The target is an acyl-ACP thioesterase from Spirochaetales.

Target sequence: MICFKQWHEDTFFYRETKLNFCQCDELHQLNLSELLLVTADSAIEDYHQRGFTYEYLNDHGVAILVSRVSFKIHSMPKSNDIITIKTWEEAPVGLQLARRYEITGVSGQSLVSGYSTWLVVNPELRRIMKPSQFTLRDEPTLKTEFCGLDCTKIAVPEDMQLLDERTIRYTDIDANGHMNNARYGAYIIDCLPAEYQQKTLTDFRINYSHEARKGDTLRLFGKAEESAHKLIVVGKTDGGTCFESELYFA

Starting minibinder sequence: MTIEEKITKSIEDILDELDDGEGDKDEVVKDASSRLMELSLQYLNYMEDDEEVLKLLEELIDKLEEIAQ

The predicted pose of the binder on its target:
């Protein structure tokens, strides 16, 4: 992400950027895929600025994989907005590292509040690690209240409708050789019924699982609970479930 | 058996297999590590509020770390 400036204050990492029209949809709002991308990129850059590059972590037997994301969208950022993305780590939860996000506008107003969880793995052994075994940095102890949906398991109904099928193609694969998880945000929005694409998204959460690979067919299943203004979207390949997501609309 | 019971039994079975100490050490650790990764994801998907199963997963993680040294 190109930004005007970025800096740390204690354990908090900040980035100031301007949103371009190509990051936004036809309603001039930031794409969900871009919201996923800029928050994940900011988490990675926080680590890079502290010396925890992919190479450094791998040399020390560590990889850190995003597992879950939750957004409370107070007001979706729009094209040409200047925003500040604030992110920091919090105390781990069970087997997962925890991270918070706050996106604010130029007046300091909160636009998006975010929360994500990450798994620590030994990439050579292909084995999960406990958060307490990630000792390259001091374990965070901060705990703050998050105003969005908890990053917990998502209840998936059994009678979902197949909404779409998408082939994973060249540009879906990132520099790690895997499906860029932020791309699922685009597939989710694209498979929604047209009336939902015009509604205001207020809450979103996604749990990632099996990795999709280039050439896979991703099947998108959905079910609406209209009385709750809620939609569940699940993406599956022949290899298994790639993500489960939950969307709420105003 | 429910998916939750299958997950719990699978963890217990791996712990038992590691205690038996049969077979090639490197292959036993490699197989158990792969199964642990998948079971941890299943735990998160189906049982993440179950503290007893979390303790079993942590025990398996610790045991594998000990054996691999």
């Amino acid at each position: 992400m190109i930004c005007f400036k970025q800096w740390h204050e204690d354990t908090f990492f900040y980035r100031e950027t301007k949103l371009n029209f190509c990051q936004c949809d036809e309603l001039h709002q930031l794409n969900l895929s871009e919201l996923l991308l800029v928050t994940a990129d900011s988490a990675i850059e926080d680590y890079h600025q502290r010396g925890f590059t992919y190479e450094y972590l791998n040399d020390h037997g560590v990889a850190i994989l995003v597992s879950r994301v939750s957004f409370k969208i107070h007001s979706m950022p729009k094209s040409n907005d200047i925003i500040t993305i604030k992110t920091w780590e919090e105390a781990p939860v069970g087997l997962q590292l925890a991270r918070r996000y706050e996106i604010t506008g130029v007046s300091g107003q909160s636009l998006v509040s975010g929360y994500s969880t990450w798994l620590v793995v030994n990439p050579e052994l292909r084995r999960i690690m406990k958060p307490s075994q990630f000792t390259l940095r001091d374990e965070p102890t901060l705990k703050t209240e998050f105003c969005g949906l908890d990053c917990t398991k998502i209840a998936v109904p059994e009678d979902m409708q197949l909404l779409d099928e998408r082939t994973i193609r060249y540009t879906d694969i990132d520099a790690n050789g895997h499906m860029n998880n932020a791309r699922y945000g685009a597939y989710i929005i694209d498979c929604l019924p047209a009336e939902y694409q015009q509604k205001t998204l207020t809450d979103f959460r996604i749990n990632y699982s099996h990795e999709a690979r280039k050439g896979d067919t991703l099947r998108l299943f959905g079910k609406a609970e209209e009385s709750a203004h809620k939609l569940i979207v699940v993406g599956k390949t022949d290899g298994g479930t790639c993500f489960e997501s939950e969307l709420y609309f105003a | 058996m429910t998916i939750e019971e299958k997950i719990t039994k699978s963890i217990e079975d791996i712990l038992d297999e590691l205690d038996d100490g049969e077979g090639d050490k490197d292959e036993v650790v490699k197989d158990a590590s792969s199964r642990l990764m998948e079971l941890s994801l299943q735990y998160l998907n189906y049982m993440e509020d179950d503290e007893e199963v979390l303790k079993l997963l942590e025990e398996l993680i610790d045991k594998l770390e000990e054996i691999a040294q």

All structures and binding effects here are computed rather than measured, so they may be mistaken.

## Mutant 1

Q: The starting design is the first template. Its Leu36, in helix 2, rests against target Arg127 and Ile128. What does L36F do?

A: Predicted affinity falls sharply, and the mutant cannot be placed reliably on the target. The aromatic ring may be too bulky here.

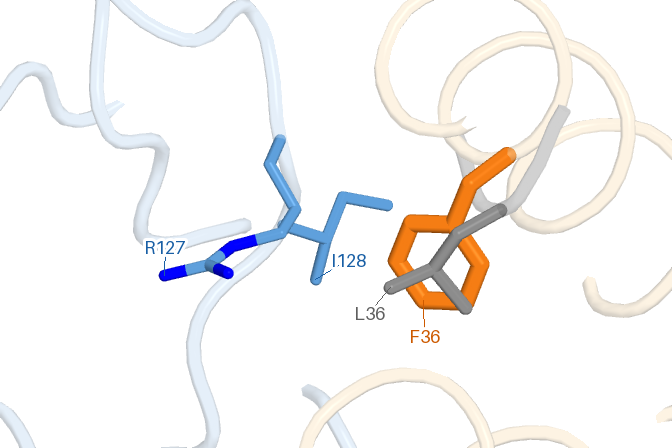
L36F beside target Arg127 and Ile128, with the old side chain gray, the new one orange and target residues blue. Throughout, dashed lines are the polar contacts of just the one model drawn; only those that persist from model to model count as bonds in the text.

## Mutant 2

Q: Binder loop residue Glu48 forms a salt bridge with target Arg68, touches Thr152 and hydrogen-bonds to the Lys153 backbone. Ile61, in binder helix 3, lies against target Ile128 and Lys130. How does E48K/I61Q fare?

A: It scores far below the template, with no dependable binding mode. Charge repulsion near Arg68 or the loss of a hydrophobic contact could each be responsible.

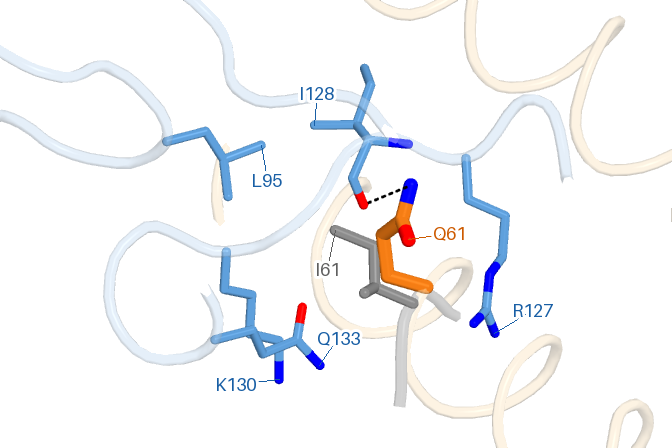
I61Q near target Ile128 and Lys130.

## Mutant 3

Q: Met37, in binder helix 2, contacts target Val121 and Ile128. What follows from M37F?

A: Predicted binding is much stronger, and this mutant becomes the template. Phe37 meets target Leu65, Val121 and Arg126, its rigid ring probably filling this largely hydrophobic patch better. Elsewhere, binder Lys30 reaches target Leu125, while binder Glu38 and Asp62 gain hydrogen bonds to target His210 and Gln133, respectively.

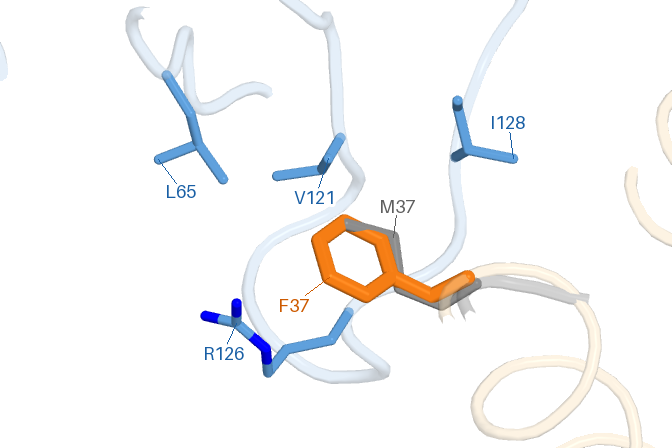
M37F among target Leu65, Val121, Arg126 and Ile128.

## Mutant 4

Q: Binder Tyr46, ending helix 2, makes a backbone hydrogen bond with target Lys153, and binder Glu48 pairs with target Arg68. What happens with Y46E/E48D?

A: The pair is predicted to be strongly deleterious. Both interactions survive, but the contacts that binder Lys30, Glu38 and Asp62 had gained disappear. The local contacts do not explain the drop, and neither replacement can be singled out.

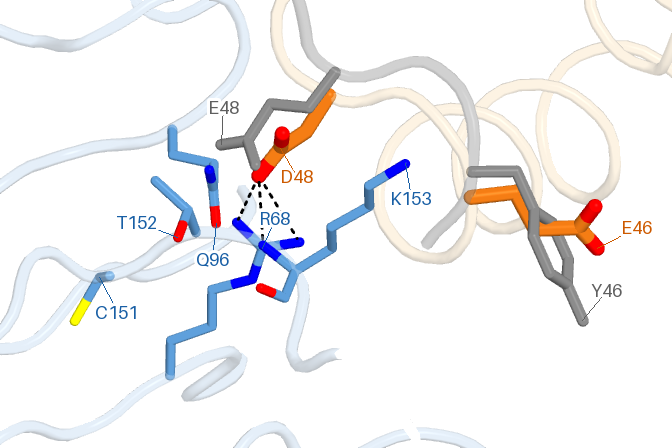
Y46E/E48D near target Arg68, Thr152 and Lys153.

## Mutant 5

Q: Binder Glu48 links target Arg68 and the Lys153 backbone. What is the effect of E48G alone?

A: It is predicted to weaken binding greatly. Gly48 makes no lasting target contact, and binder Glu65 loses its salt bridge to target Arg127. The carboxylate at 48 probably anchors the loop against a positively charged patch.

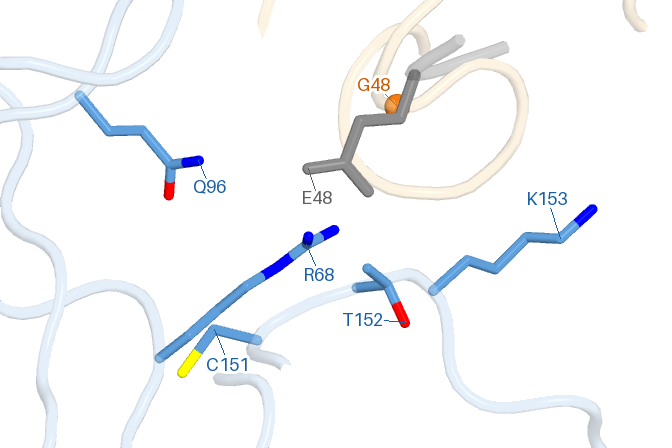
E48G near target Arg68 and Lys153.

## Mutant 6

Q: Glu65, in binder helix 3, forms a salt bridge with target Arg127. How does the shorter acid of E65D compare?

A: Predicted affinity falls, so the template stays. Asp65 keeps the bridge and adds a hydrogen bond to target Gln133, but binder Lys30, Glu38 and Asp62 lose contacts. Those losses elsewhere may matter more than the replacement's own interactions.

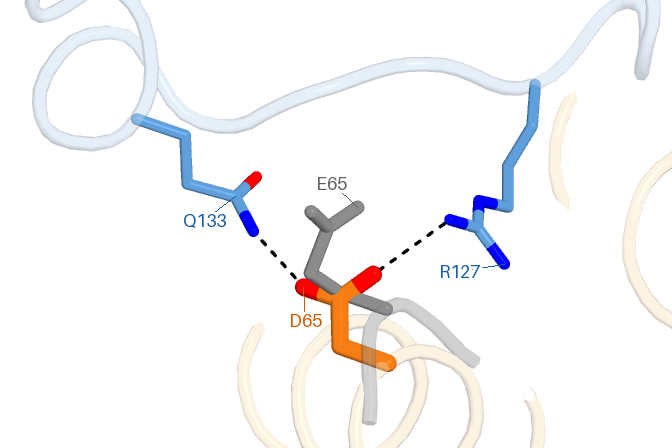
E65D with target Arg127 and Gln133.

## Mutant 7

Q: Binder Ser33 in helix 2 and Leu64 in helix 3 both lean on target Arg127. What does S33L/L64D do?

A: Predicted binding is far weaker, and no trustworthy placement emerges. Leucine may crowd position 33, or aspartate may be a poor substitute for nonpolar packing at 64.

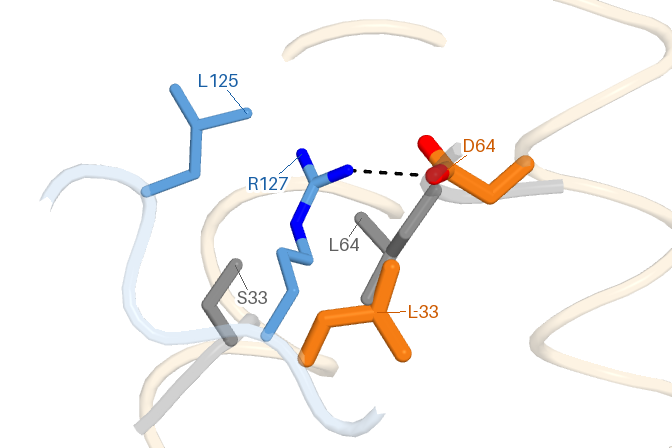
S33L/L64D near target Leu125 and Arg127.

## Mutant 8

Q: Asn45, in binder helix 2, only grazes target Arg68, Lys153, Ser209 and Glu244, while binder Glu48 holds target Arg68 and Lys153. How does N45R/E48D fare?

A: It scores above the template and replaces it, so both replacements join Phe37. Arg45 forms a salt bridge with target Glu244 and a hydrogen bond with Thr241. Asp48 keeps the glutamate's polar links and nestles against target Arg68, Thr152 and Lys153. Arginine's reach toward an acidic partner plausibly helps, though neither replacement is tested alone.

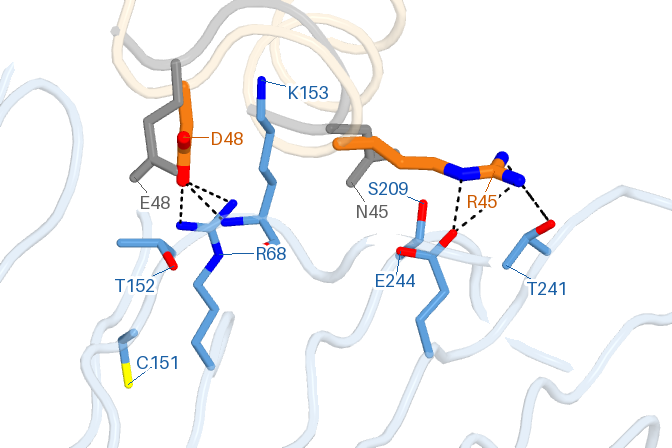
N45R/E48D with target Arg68, Lys153, Thr241 and Glu244.

## Mutant 9

Q: Binder Ser33 touches target Arg127, and Glu38, also in binder helix 2, hydrogen-bonds to target His210. What comes of S33A/E38I?

A: Predicted affinity falls steeply. Ala33 only brushes the target, Ile38 has no stable partner, and binder Phe37 slips off target Leu65. Removing either polar side chain could loosen the seating of helix 2.

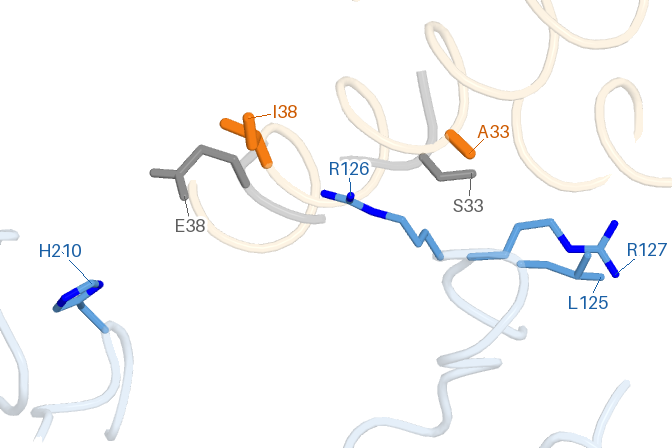
S33A/E38I near target Arg127 and His210.

## Mutant 10

Q: Binder Ser33 sits against target Arg127, and binder Glu65 pairs with its charge. What about S33A/E65D?

A: The combination is predicted to be deleterious. Ala33 still touches Arg127, and Asp65 keeps the salt bridge while hydrogen-bonding to target Gln133. These contacts offer no clear explanation.

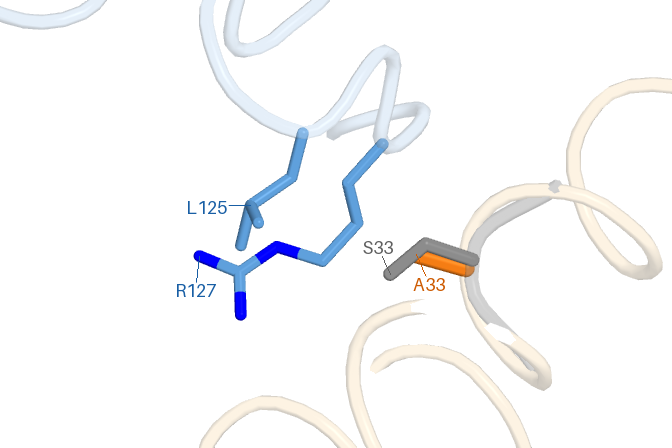
S33A beside target Leu125 and Arg127.

## Mutant 11

Q: Binder Leu64 lies against target Arg127. What does its isomer do in L64I?

A: The replacement is predicted to be neutral and is not kept. Ile64 makes the same contact, while binder Glu65 trades target Arg127 for Gln133. Either hydrophobic side chain seems able to cover the arginine's aliphatic stem.

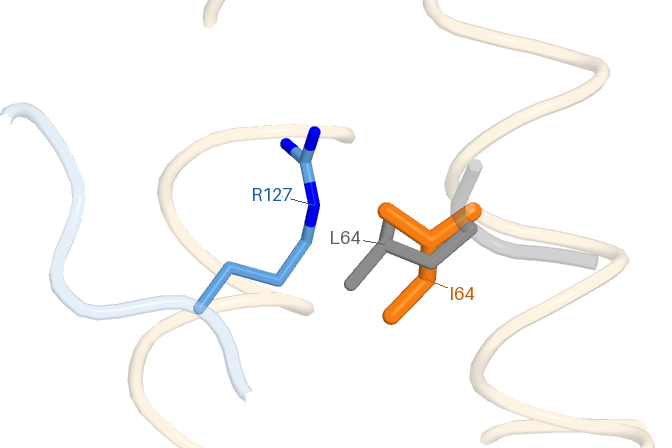
L64I beside target Arg127.

## Mutant 12

Q: Binder Leu64 and Glu65 meet target Arg127 through packing and charge, respectively. What happens with L64I/E65D?

A: Predicted binding is about the same, and the template is retained. Both interactions persist, and Asp65 also hydrogen-bonds to target Gln133. The cost seen earlier with E65D apparently depends on the surrounding sequence.

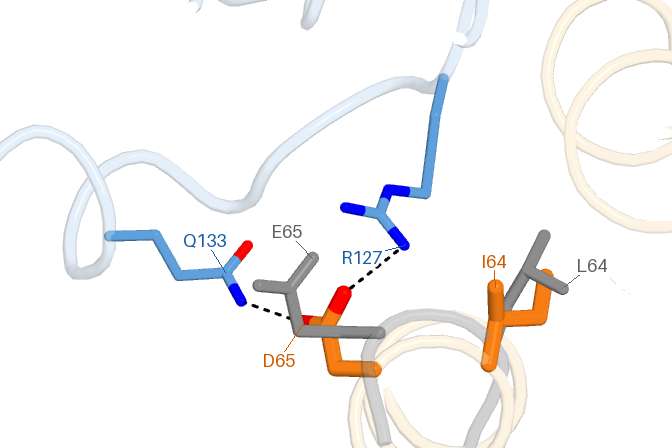
L64I/E65D with target Arg127 and Gln133.

## Mutant 13

Q: Binder Ser33 contacts target Arg127, whereas Glu59, in binder helix 3, has no regular target partner. How does S33A/E59Q compare?

A: It scores well below the template. The binder shifts, leaving Ala33 just skimming target Arg126 and breaking contacts with target Leu65, Gln96 and His210. Gln59 remains unengaged. Every mutant replacing Ser33 has lost ground, which suggests that the serine matters, although it is never changed alone.

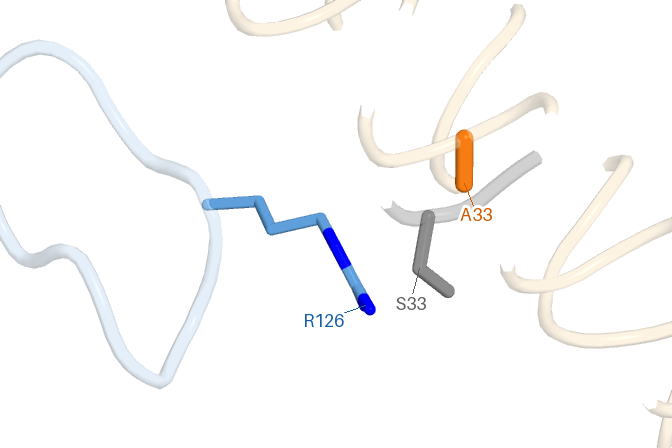
S33A near target Arg126, with the old binder superimposed on the new pose.

## Mutant 14

Q: Binder Asp48 forms a salt bridge with target Arg68 and contacts Thr152 and Lys153. What does D48N, which keeps the size but removes the charge, do?

A: Predicted binding is much weaker. The binder moves, Asn48 settles against target Gln96, and binder Ser33, Phe37 and Glu38 lose contacts. Together with E48G, this suggests that negative charge at 48 holds the binder in register.

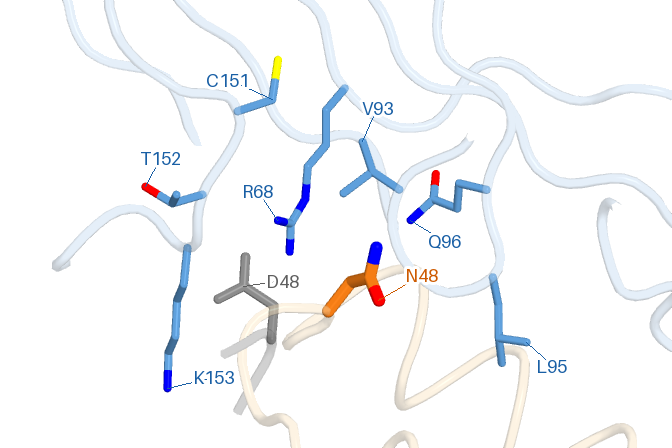
D48N near target Arg68, Gln96 and Lys153.

## Mutant 15

Q: Thr8, in binder helix 1, has no steady hold on the target, while binder Phe37 contacts target Leu65, Val121 and Arg126. What results from T8I/F37M?

A: The pair is predicted to weaken binding. Ile8 also finds no partner, and Met37 lies on target Val121, Arg127 and Ile128, no longer reaching Leu65. Given the earlier result for M37F, losing the ring is the likelier cause.

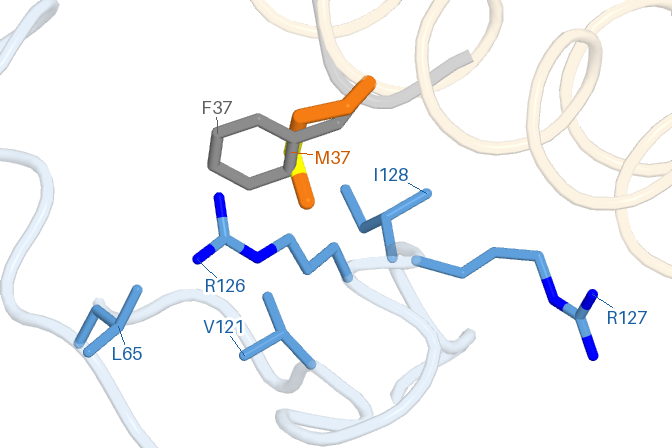
F37M among target Leu65, Val121, Arg126, Arg127 and Ile128.

## Mutant 16

Q: Binder loop residue Met47 makes only glancing contact with target Lys153. What does M47R do?

A: Predicted affinity falls drastically, and the model finds no convincing way to dock the mutant. So slight a contact hardly explains this, but added positive charge might repel Lys153 or disturb the loop carrying binder Asp48.

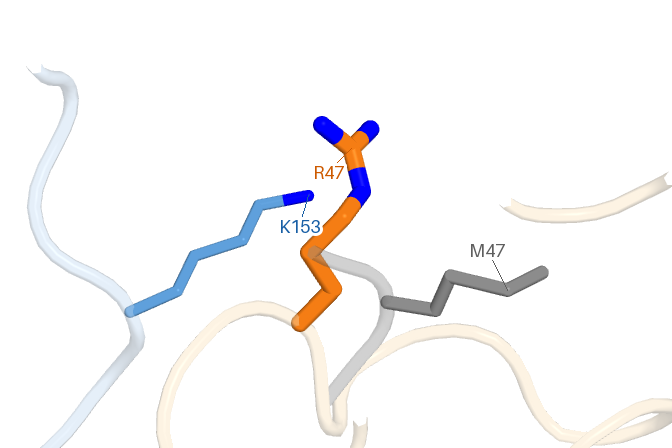
M47R near target Lys153, with the mutant superimposed on the template's pose.

## What the predictions favor

The best design is mutant 8, carrying M37F/N45R/E48D. It scores far above the starting design and has a confidently predicted interface.

Final sequence: MTIEEKITKSIEDILDELDDGEGDKDEVVKDASSRLFELSLQYLRYMDDDEEVLKLLEELIDKLEEIAQ

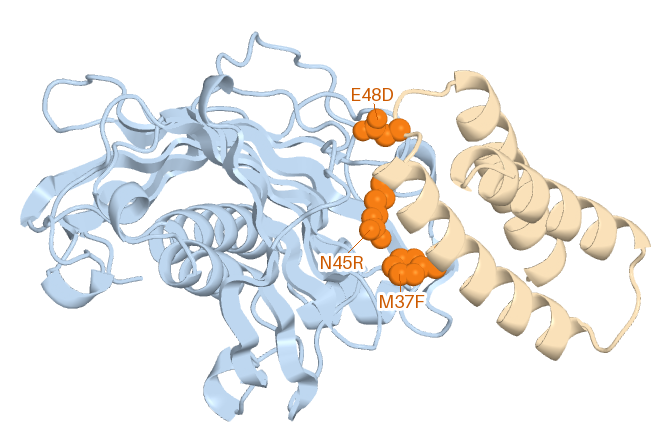
The final complex, with the target pale blue, the binder pale orange and the side chains of M37F/N45R/E48D as orange spheres.

The best-supported preferences are phenylalanine at binder position 37, against target Leu65, Val121 and Arg126, and an acid at binder position 48, facing target Arg68 and the Lys153 backbone. Arginine at binder position 45, reaching target Thr241 and Glu244, is favored in combination with Asp48.

Around these, the predictions favor keeping binder Leu36 and Ile61 on target Ile128, binder Ser33 on target Arg127, and binder Glu38 on target His210, though only Leu36 is tested alone. Target Arg127 accepts leucine or isoleucine at binder position 64 and pairs with an acid at 65, where glutamate is the safer choice. Binder Leu44, Asp49, Leu54, Glu58 and Asp62 add packing and salt bridges but are never varied.

On the binder, the predictions argue against an aromatic ring at 36, arginine at 47, and any loss of negative charge at 48. They also counsel caution in replacing Ser33 or Tyr46.